User: A tyrosine sits just ahead of a helical stretch of hydrophobic and charged residues in my target, a phage transcription repressor from Lactococcus. What would suit a minibinder to this protein?

Target: MDTQEHRAIIAANIKKYLQMSGIKQKDFASKIGIVPSTLSDYLNMRITPSQGVIQKMADILGVEKSDIDTTYKNKLSLNLDRLIDEALFYKKEIIEEKDREFFKKTLDAYFHSKNKN

Starting binder: SALMEFQRRERQAIRELLEELMEKAAAGDYANFEEFKEANEDEIDDAIEEFAENFGDTEEAVRHIAKLAFDAAQ

A model of the two together, with the target as the first chain:
Amino acid sequence: MDTQEHRAIIAANIKKYLQMSGIKQKDFASKIGIVPSTLSDYLNMRITPSQGVIQKMADILGVEKSDIDTTYKNKLSLNLDRLIDEALFYKKEIIEEKDREFFKKTLDAYFHSKNKN
Amino acid sequence: SALMEFQRRERQAIRELLEELMEKAAAGDYANFEEFKEANEDEIDDAIEEFAENFGDTEEAVRHIAKLAFDAAQ
């Protein structure tokens, strides 16, 4: 996903939720703690809001960060699948290692007993 | 089948634990995994008990999930 596609998604969602809230753009900028020209830059896709600014927007609009930056959910979901697979692989390796250690100890005990005879 | 359902439940439980711990790691200002682990010891211990009971997972396996979550949040 390129930068302009990402900016377009964020801008579209900000516009949607701002319209639903009825908060005027000037008042919204004031509540966020930015000047109106900065908000205009976000809405016209000239810059990307920081994660902290997106959080403030979400709080003011009564939505989640992922509602404004919906690519965040897709990126998180893809990463989680990889992490889940890695966790399951690691679990399997632990079990196999314990089985190998048990077999080794059994052989060591057998040969130690055989040497006494 | 019962095996497919068990696998689905385990994947979902891992997903939920990852999501929870990643959120905690992102919200905190931890210098390293040891600091994160100490700060969230109760949550990790609860997960160890839950995973052992429900899936037979070892403490080591669950602590690895916590490490994966911390690293992913950095």

Model: The 74-residue starting binder has no reliably predicted position on the target. Each step makes substitutions in the incumbent, the best design so far, and is judged against it. All structures are modelled, and their implications for binding are estimates that no experiment has tested.

User: What does H64D, in the binder's third helix, do?

Model: It underperforms in silico, so the starting design stays. The substitution replaces a mostly neutral ring with a short, negative side chain, but neither version docks reliably enough for contacts to explain the result.

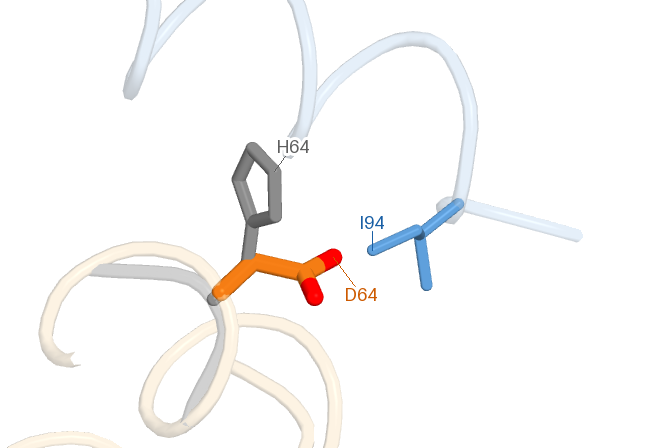
H64D near target I94, with the old binder laid onto the new pose, the old side chain gray, the new orange and target residues blue. These views use one predicted model apiece and draw its polar contacts as dashes; the text goes by what most predictions agree on, which may be fewer bonds.

User: What about D57F, in a binder loop?

Model: The modelled interface improves, and this becomes the incumbent. The binder now has a credible placement, with F57 against target K91. Lysine has a long hydrocarbon stem beneath its charge, which plausibly gives the phenyl ring a surface to rest on.

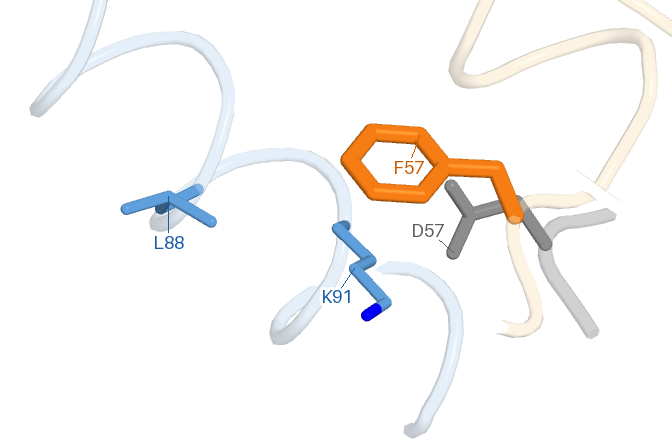
D57F beside target L88 and K91.

User: And A72L, near the end of the third helix?

Model: Predicted affinity is higher, and the leucine is kept. Alanine only grazes target L83, whereas binder L72 reaches target K75, L76, N79 and L83, probably filling space between the helices. Binder I14, E19 and M22 also gain contacts, although R15 and L18 leave target I84, and R15 loses its salt bridge to target D81.

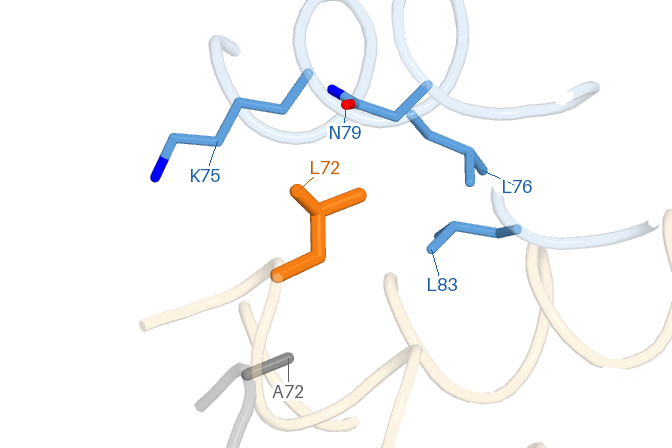
A72L among target K75, L76, N79 and L83.

User: How does A61P fare in that same helix?

Model: Predicted affinity is about the same, so alanine stays. It touches target K91, and proline adds target Y90 and I94. Proline also constrains the backbone, which might offset the extra packing.

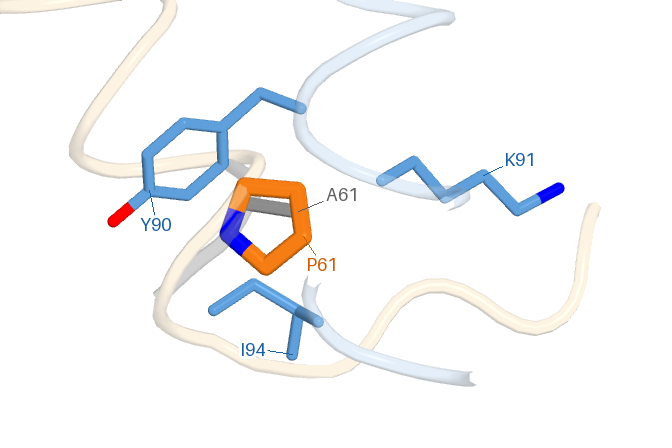
A61P with target Y90, K91 and I94.

User: What happens with E10S, in the first helix?

Model: That is a large predicted loss. Binder E10 lies against target L88 and forms a salt bridge with target K91, while the serine variant cannot be placed reliably. Serine lacks both the reach and the charge, and either could matter.

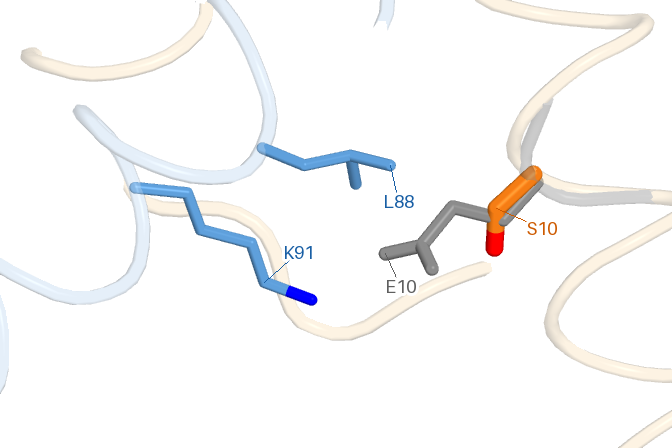
E10S laid onto the earlier pose, near target L88 and K91.

User: Suppose R11K, E23A, A73T and Q74E come together?

Model: The variant underperforms in silico by a wide margin and has no dependable placement. In the incumbent, binder R11 rests on target I84 and pairs with target D85, binder E23 meets target Y72, and the last two binder residues skim target K75. Lysine keeps the charge without arginine's broad hydrogen-bonding group, but this step isolates no cause.

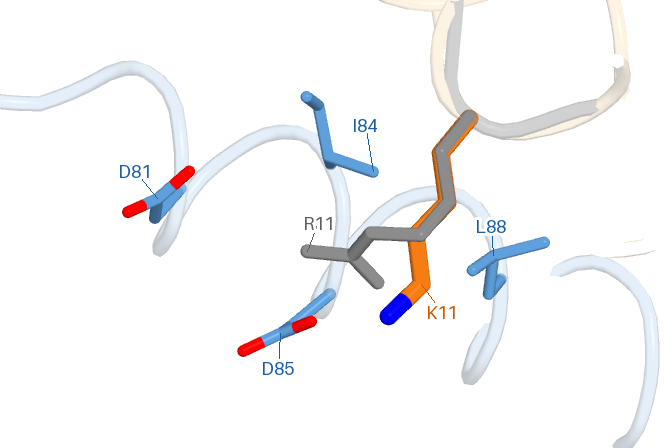
R11K laid onto the earlier pose, near target D81, I84, D85 and L88.

User: What about E10K, R15F, A27F and L72F?

Model: Predicted affinity is far lower, and the docking becomes uncertain. E10K puts a positive charge where glutamate pairs with target K91, so repulsion is plausible. The phenylalanines could also disturb binder R15's contact with target L80, the light contacts of binder A27, or the fit of binder L72.

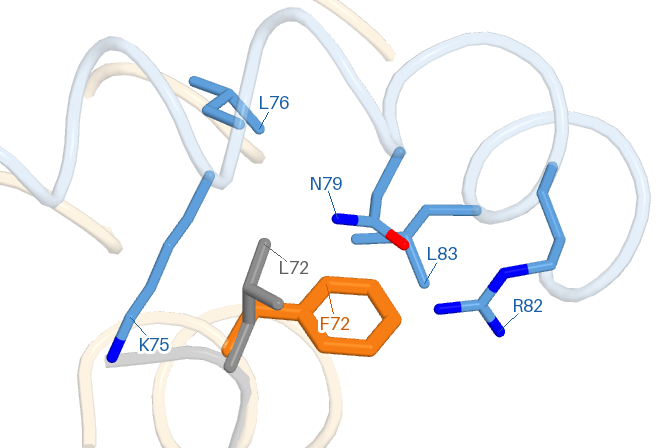
L72F laid onto the earlier pose, among target K75, L76, N79, R82 and L83.

User: And A27Y alone, in the first helix?

Model: It performs about as well as the incumbent in silico and is not kept. Alanine brushes the target around K65. Tyrosine lies against target Q51, K65, D69 and Y72 and hydrogen-bonds to the D69 backbone, yet these added contacts bring no clear benefit.

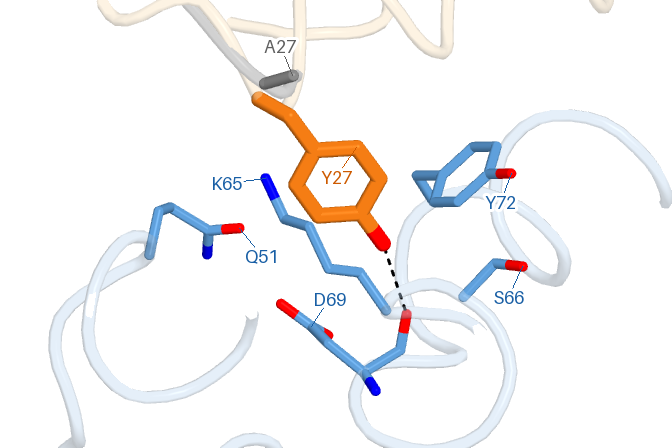
A27Y with target Q51, K65, S66, D69 and Y72, the old binder laid onto the new pose.

User: What does F57A do in the loop?

Model: The modelled interface deteriorates sharply. Without the ring against target K91, the binder no longer settles into a credible position. Both aspartate and alanine leave the placement uncertain, suggesting that phenylalanine contributes packing of its own beyond removing a charge.

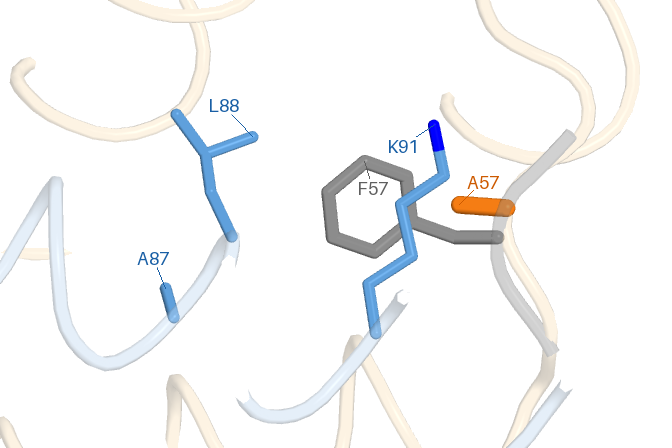
F57A laid onto the earlier pose, near target A87, L88 and K91.

User: How about L18M, in the first helix?

Model: It brings a predicted loss, so leucine stays. Leucine contacts target L83, and methionine adds target L80 and I84. However, binder I14 leaves target A87 and binder E19 leaves target L76, so the longer side chain may gain local packing at its neighbours' expense.

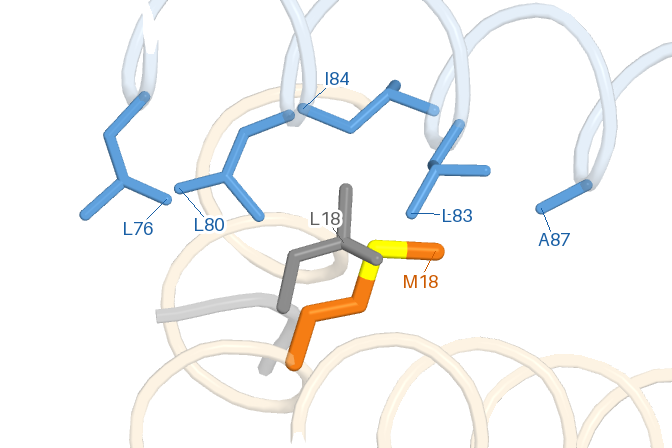
L18M among target L76, L80, L83, I84 and A87.

User: And M22G, one turn along?

Model: This outperforms the incumbent in silico and replaces it. Methionine lies against target Y72, K75 and L76, while glycine scarcely reaches Y72. Binder L18 now trades target L83 for L76 and makes a backbone hydrogen bond to target Y72. That tyrosine also gains binder L72 as a partner while losing binder A26. Glycine usually destabilizes helices, but here the freed space may let the tyrosine sit better.

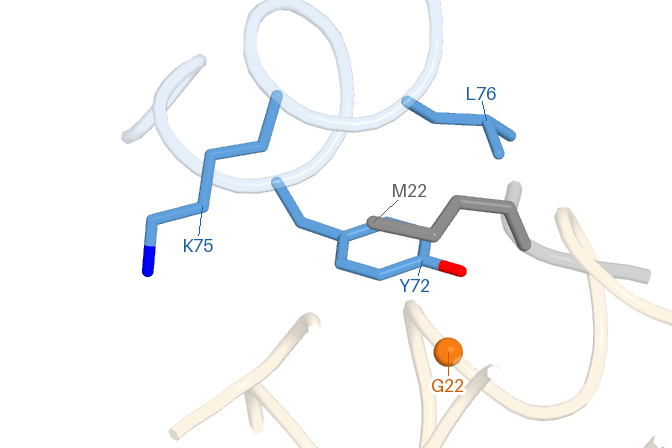
M22G beside target Y72, K75 and L76.

User: What follows from L72Q on the binder?

Model: A large predicted loss follows. Glutamine still touches target Y72, L76 and N79, adding L83 and a hydrogen bond to N79. But leucine's packing and backbone hydrogen bond with target K75 disappear, and binder L18 leaves target L76. The new bond may not repay the cost of putting a polar amide among hydrophobic neighbours.

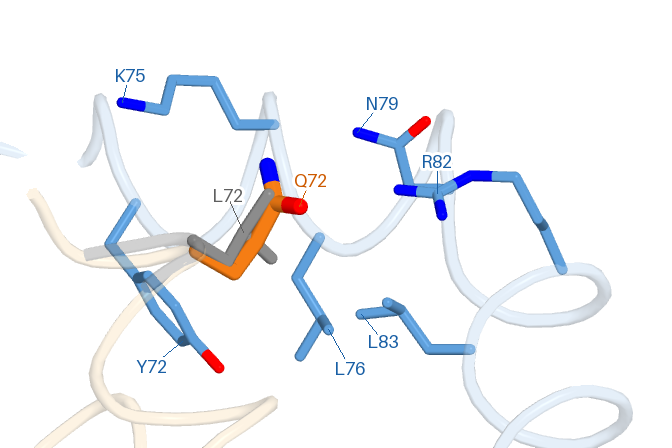
L72Q among target Y72, K75, L76, N79, R82 and L83.

User: How do G22M, A27R, H64F and L72A fare together?

Model: The modelled interface deteriorates greatly. Binder R27 gains a salt bridge to target D59, F64 adds target A87 to histidine's contact with Y90, and M22 meets target L76. Meanwhile, binder A72 only grazes target L83, and binder L18 loses its bond to target Y72. Reversing two earlier gains probably outweighs the additions, though the effects are not separated.

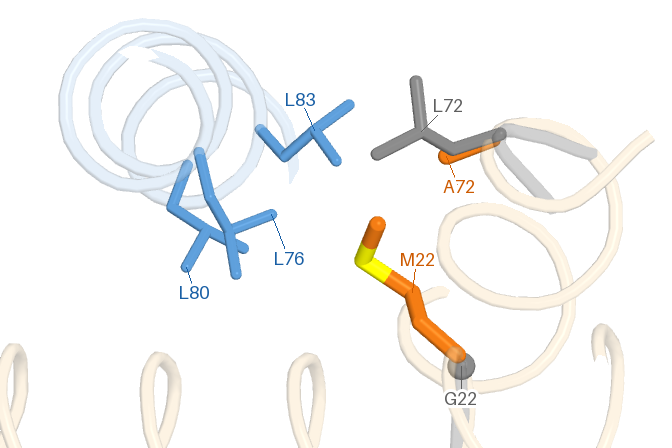
L72A and G22M near target L76, L80 and L83, the old binder laid onto the new pose.

User: What about E10M, R15I, E19D and E60L?

Model: Predicted affinity is much lower, with no trustworthy placement. The substitutions remove the salt bridges from binder E10 and E60 to target K91 and K98, and alter the side chains resting on target L80 and L76. Lost charge pairing is a reasonable explanation, but no single substitution can be blamed.

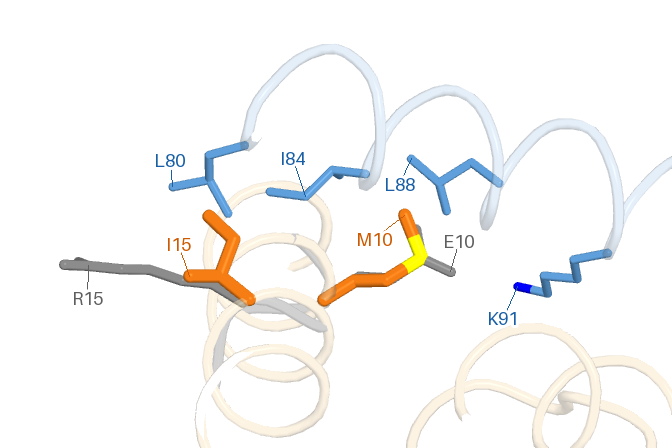
E10M and R15I laid onto the earlier pose, near target L80, I84, L88 and K91.

User: And A26S with A27R, H64F and L72A?

Model: This set underperforms heavily in silico. Binder S26 hydrogen-bonds to target Y72, R27 meets target Q55, and F64 spreads across target E86, A87 and Y90. Binder A72, however, makes only glancing contacts, and binder L18 shifts from target Y72 and L76 to L80 and L83. Losing the leucine is again one possible cause.

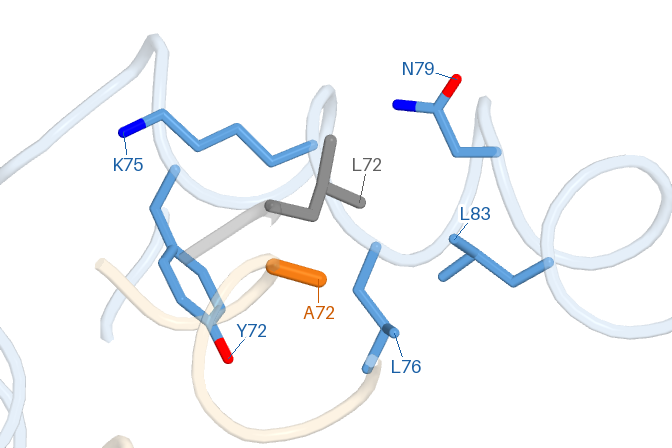
L72A among target Y72, K75, L76, N79 and L83.

User: What does L72A do by itself?

Model: It causes a large predicted loss. Alanine keeps target L76 but gives up Y72, K75 and N79, and binder L18 loses its hydrogen bond. Binder R15 regains a salt bridge to target D81 without rescuing the design. This substitution could therefore account for both combined losses that include it, leaving its companions' effects unknown.

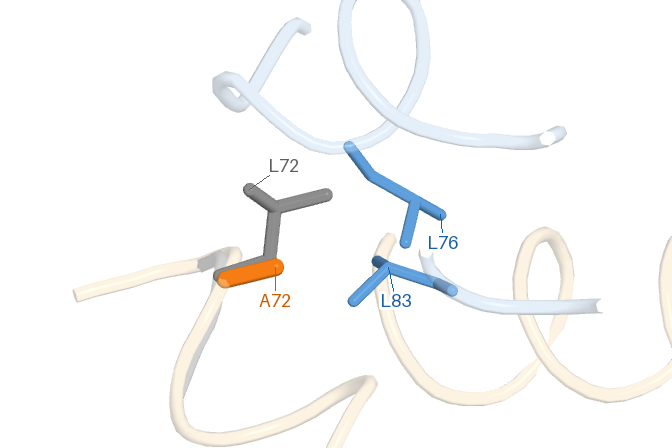
L72A near target L76 and L83, the old binder laid onto the new pose.

User: How does R11L fare in the first helix?

Model: Predicted affinity is far lower, and the binder's position becomes uncertain. Leucine could in principle pack against target I84 as arginine does, but it cannot form the salt bridge to target D85. Hydrophobic bulk alone seems insufficient here.

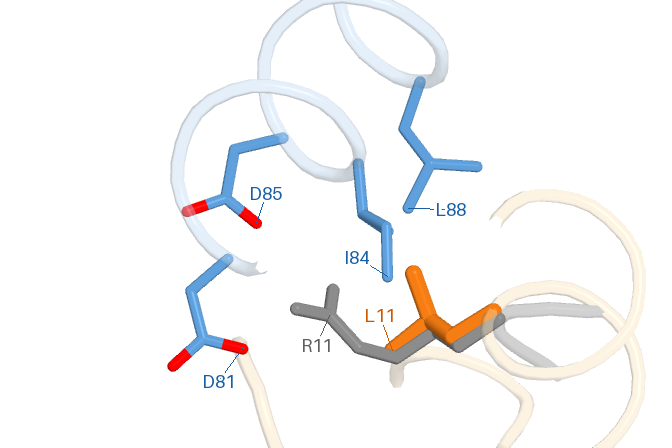
R11L laid onto the earlier pose, near target D81, I84, D85 and L88.

User: What about F6Y, A27E, K37L and T58W?

Model: Together they give a predicted gain and are all kept. In the binder loop, threonine touches only target I94, while W58 covers target I94, I95 and K98. Binder E27 turns alanine's faint contacts with target Q51 and K65 into packing and a salt bridge to K65. Binder Y6 merely skims target K91, and position 37 has no stable target contact either way. W58 and E27 are the likeliest contributors, though neither is tested alone.

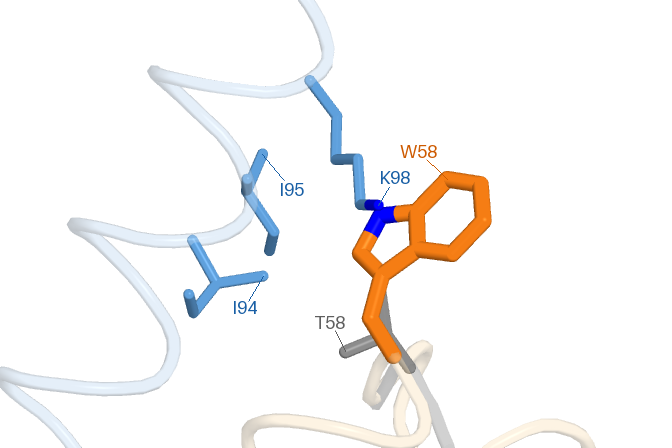
T58W beside target I94, I95 and K98.

User: Which design is best overall?

Model: The current incumbent, carrying F6Y, M22G, A27E, K37L, D57F, T58W and A72L. It far outperforms the start in silico, and its interface is confidently predicted.

Final binder: SALMEYQRRERQAIRELLEELGEKAAEGDYANFEEFLEANEDEIDDAIEEFAENFGFWEEAVRHIAKLAFDLAQ

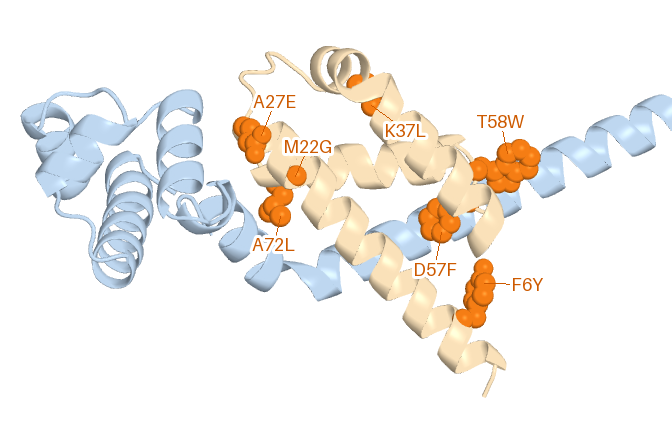
The final complex, with the target pale blue, the binder pale orange and side chains that differ from the start as orange spheres.

User: What does this target want from a binder?

Model: The predictions favor hydrophobic packing along the target's helical surface, flanked by complementary charges. Binder I14, I65 and L68 cover the middle, around target A87. Toward one end, binder position 72 favors leucine against target Y72, K75 and L76, while glycine at binder position 22 appears to make room for the tyrosine. Toward the other, the binder loop favors phenylalanine at 57 against target K91, and possibly tryptophan at 58 over target I94 and I95.

Single substitutions support keeping binder E10 opposite target K91 and binder R11 opposite target D85. The salt bridges from binder E27 and E60 to target K65 and K98 fit the same pattern, with less direct evidence.

The predictions argue against alanine or glutamine at binder position 72, removing the ring at 57, neutralizing 10 or 11, and methionine at 18 or 22. They favor preserving the fit of the whole interface over adding contacts at any one position.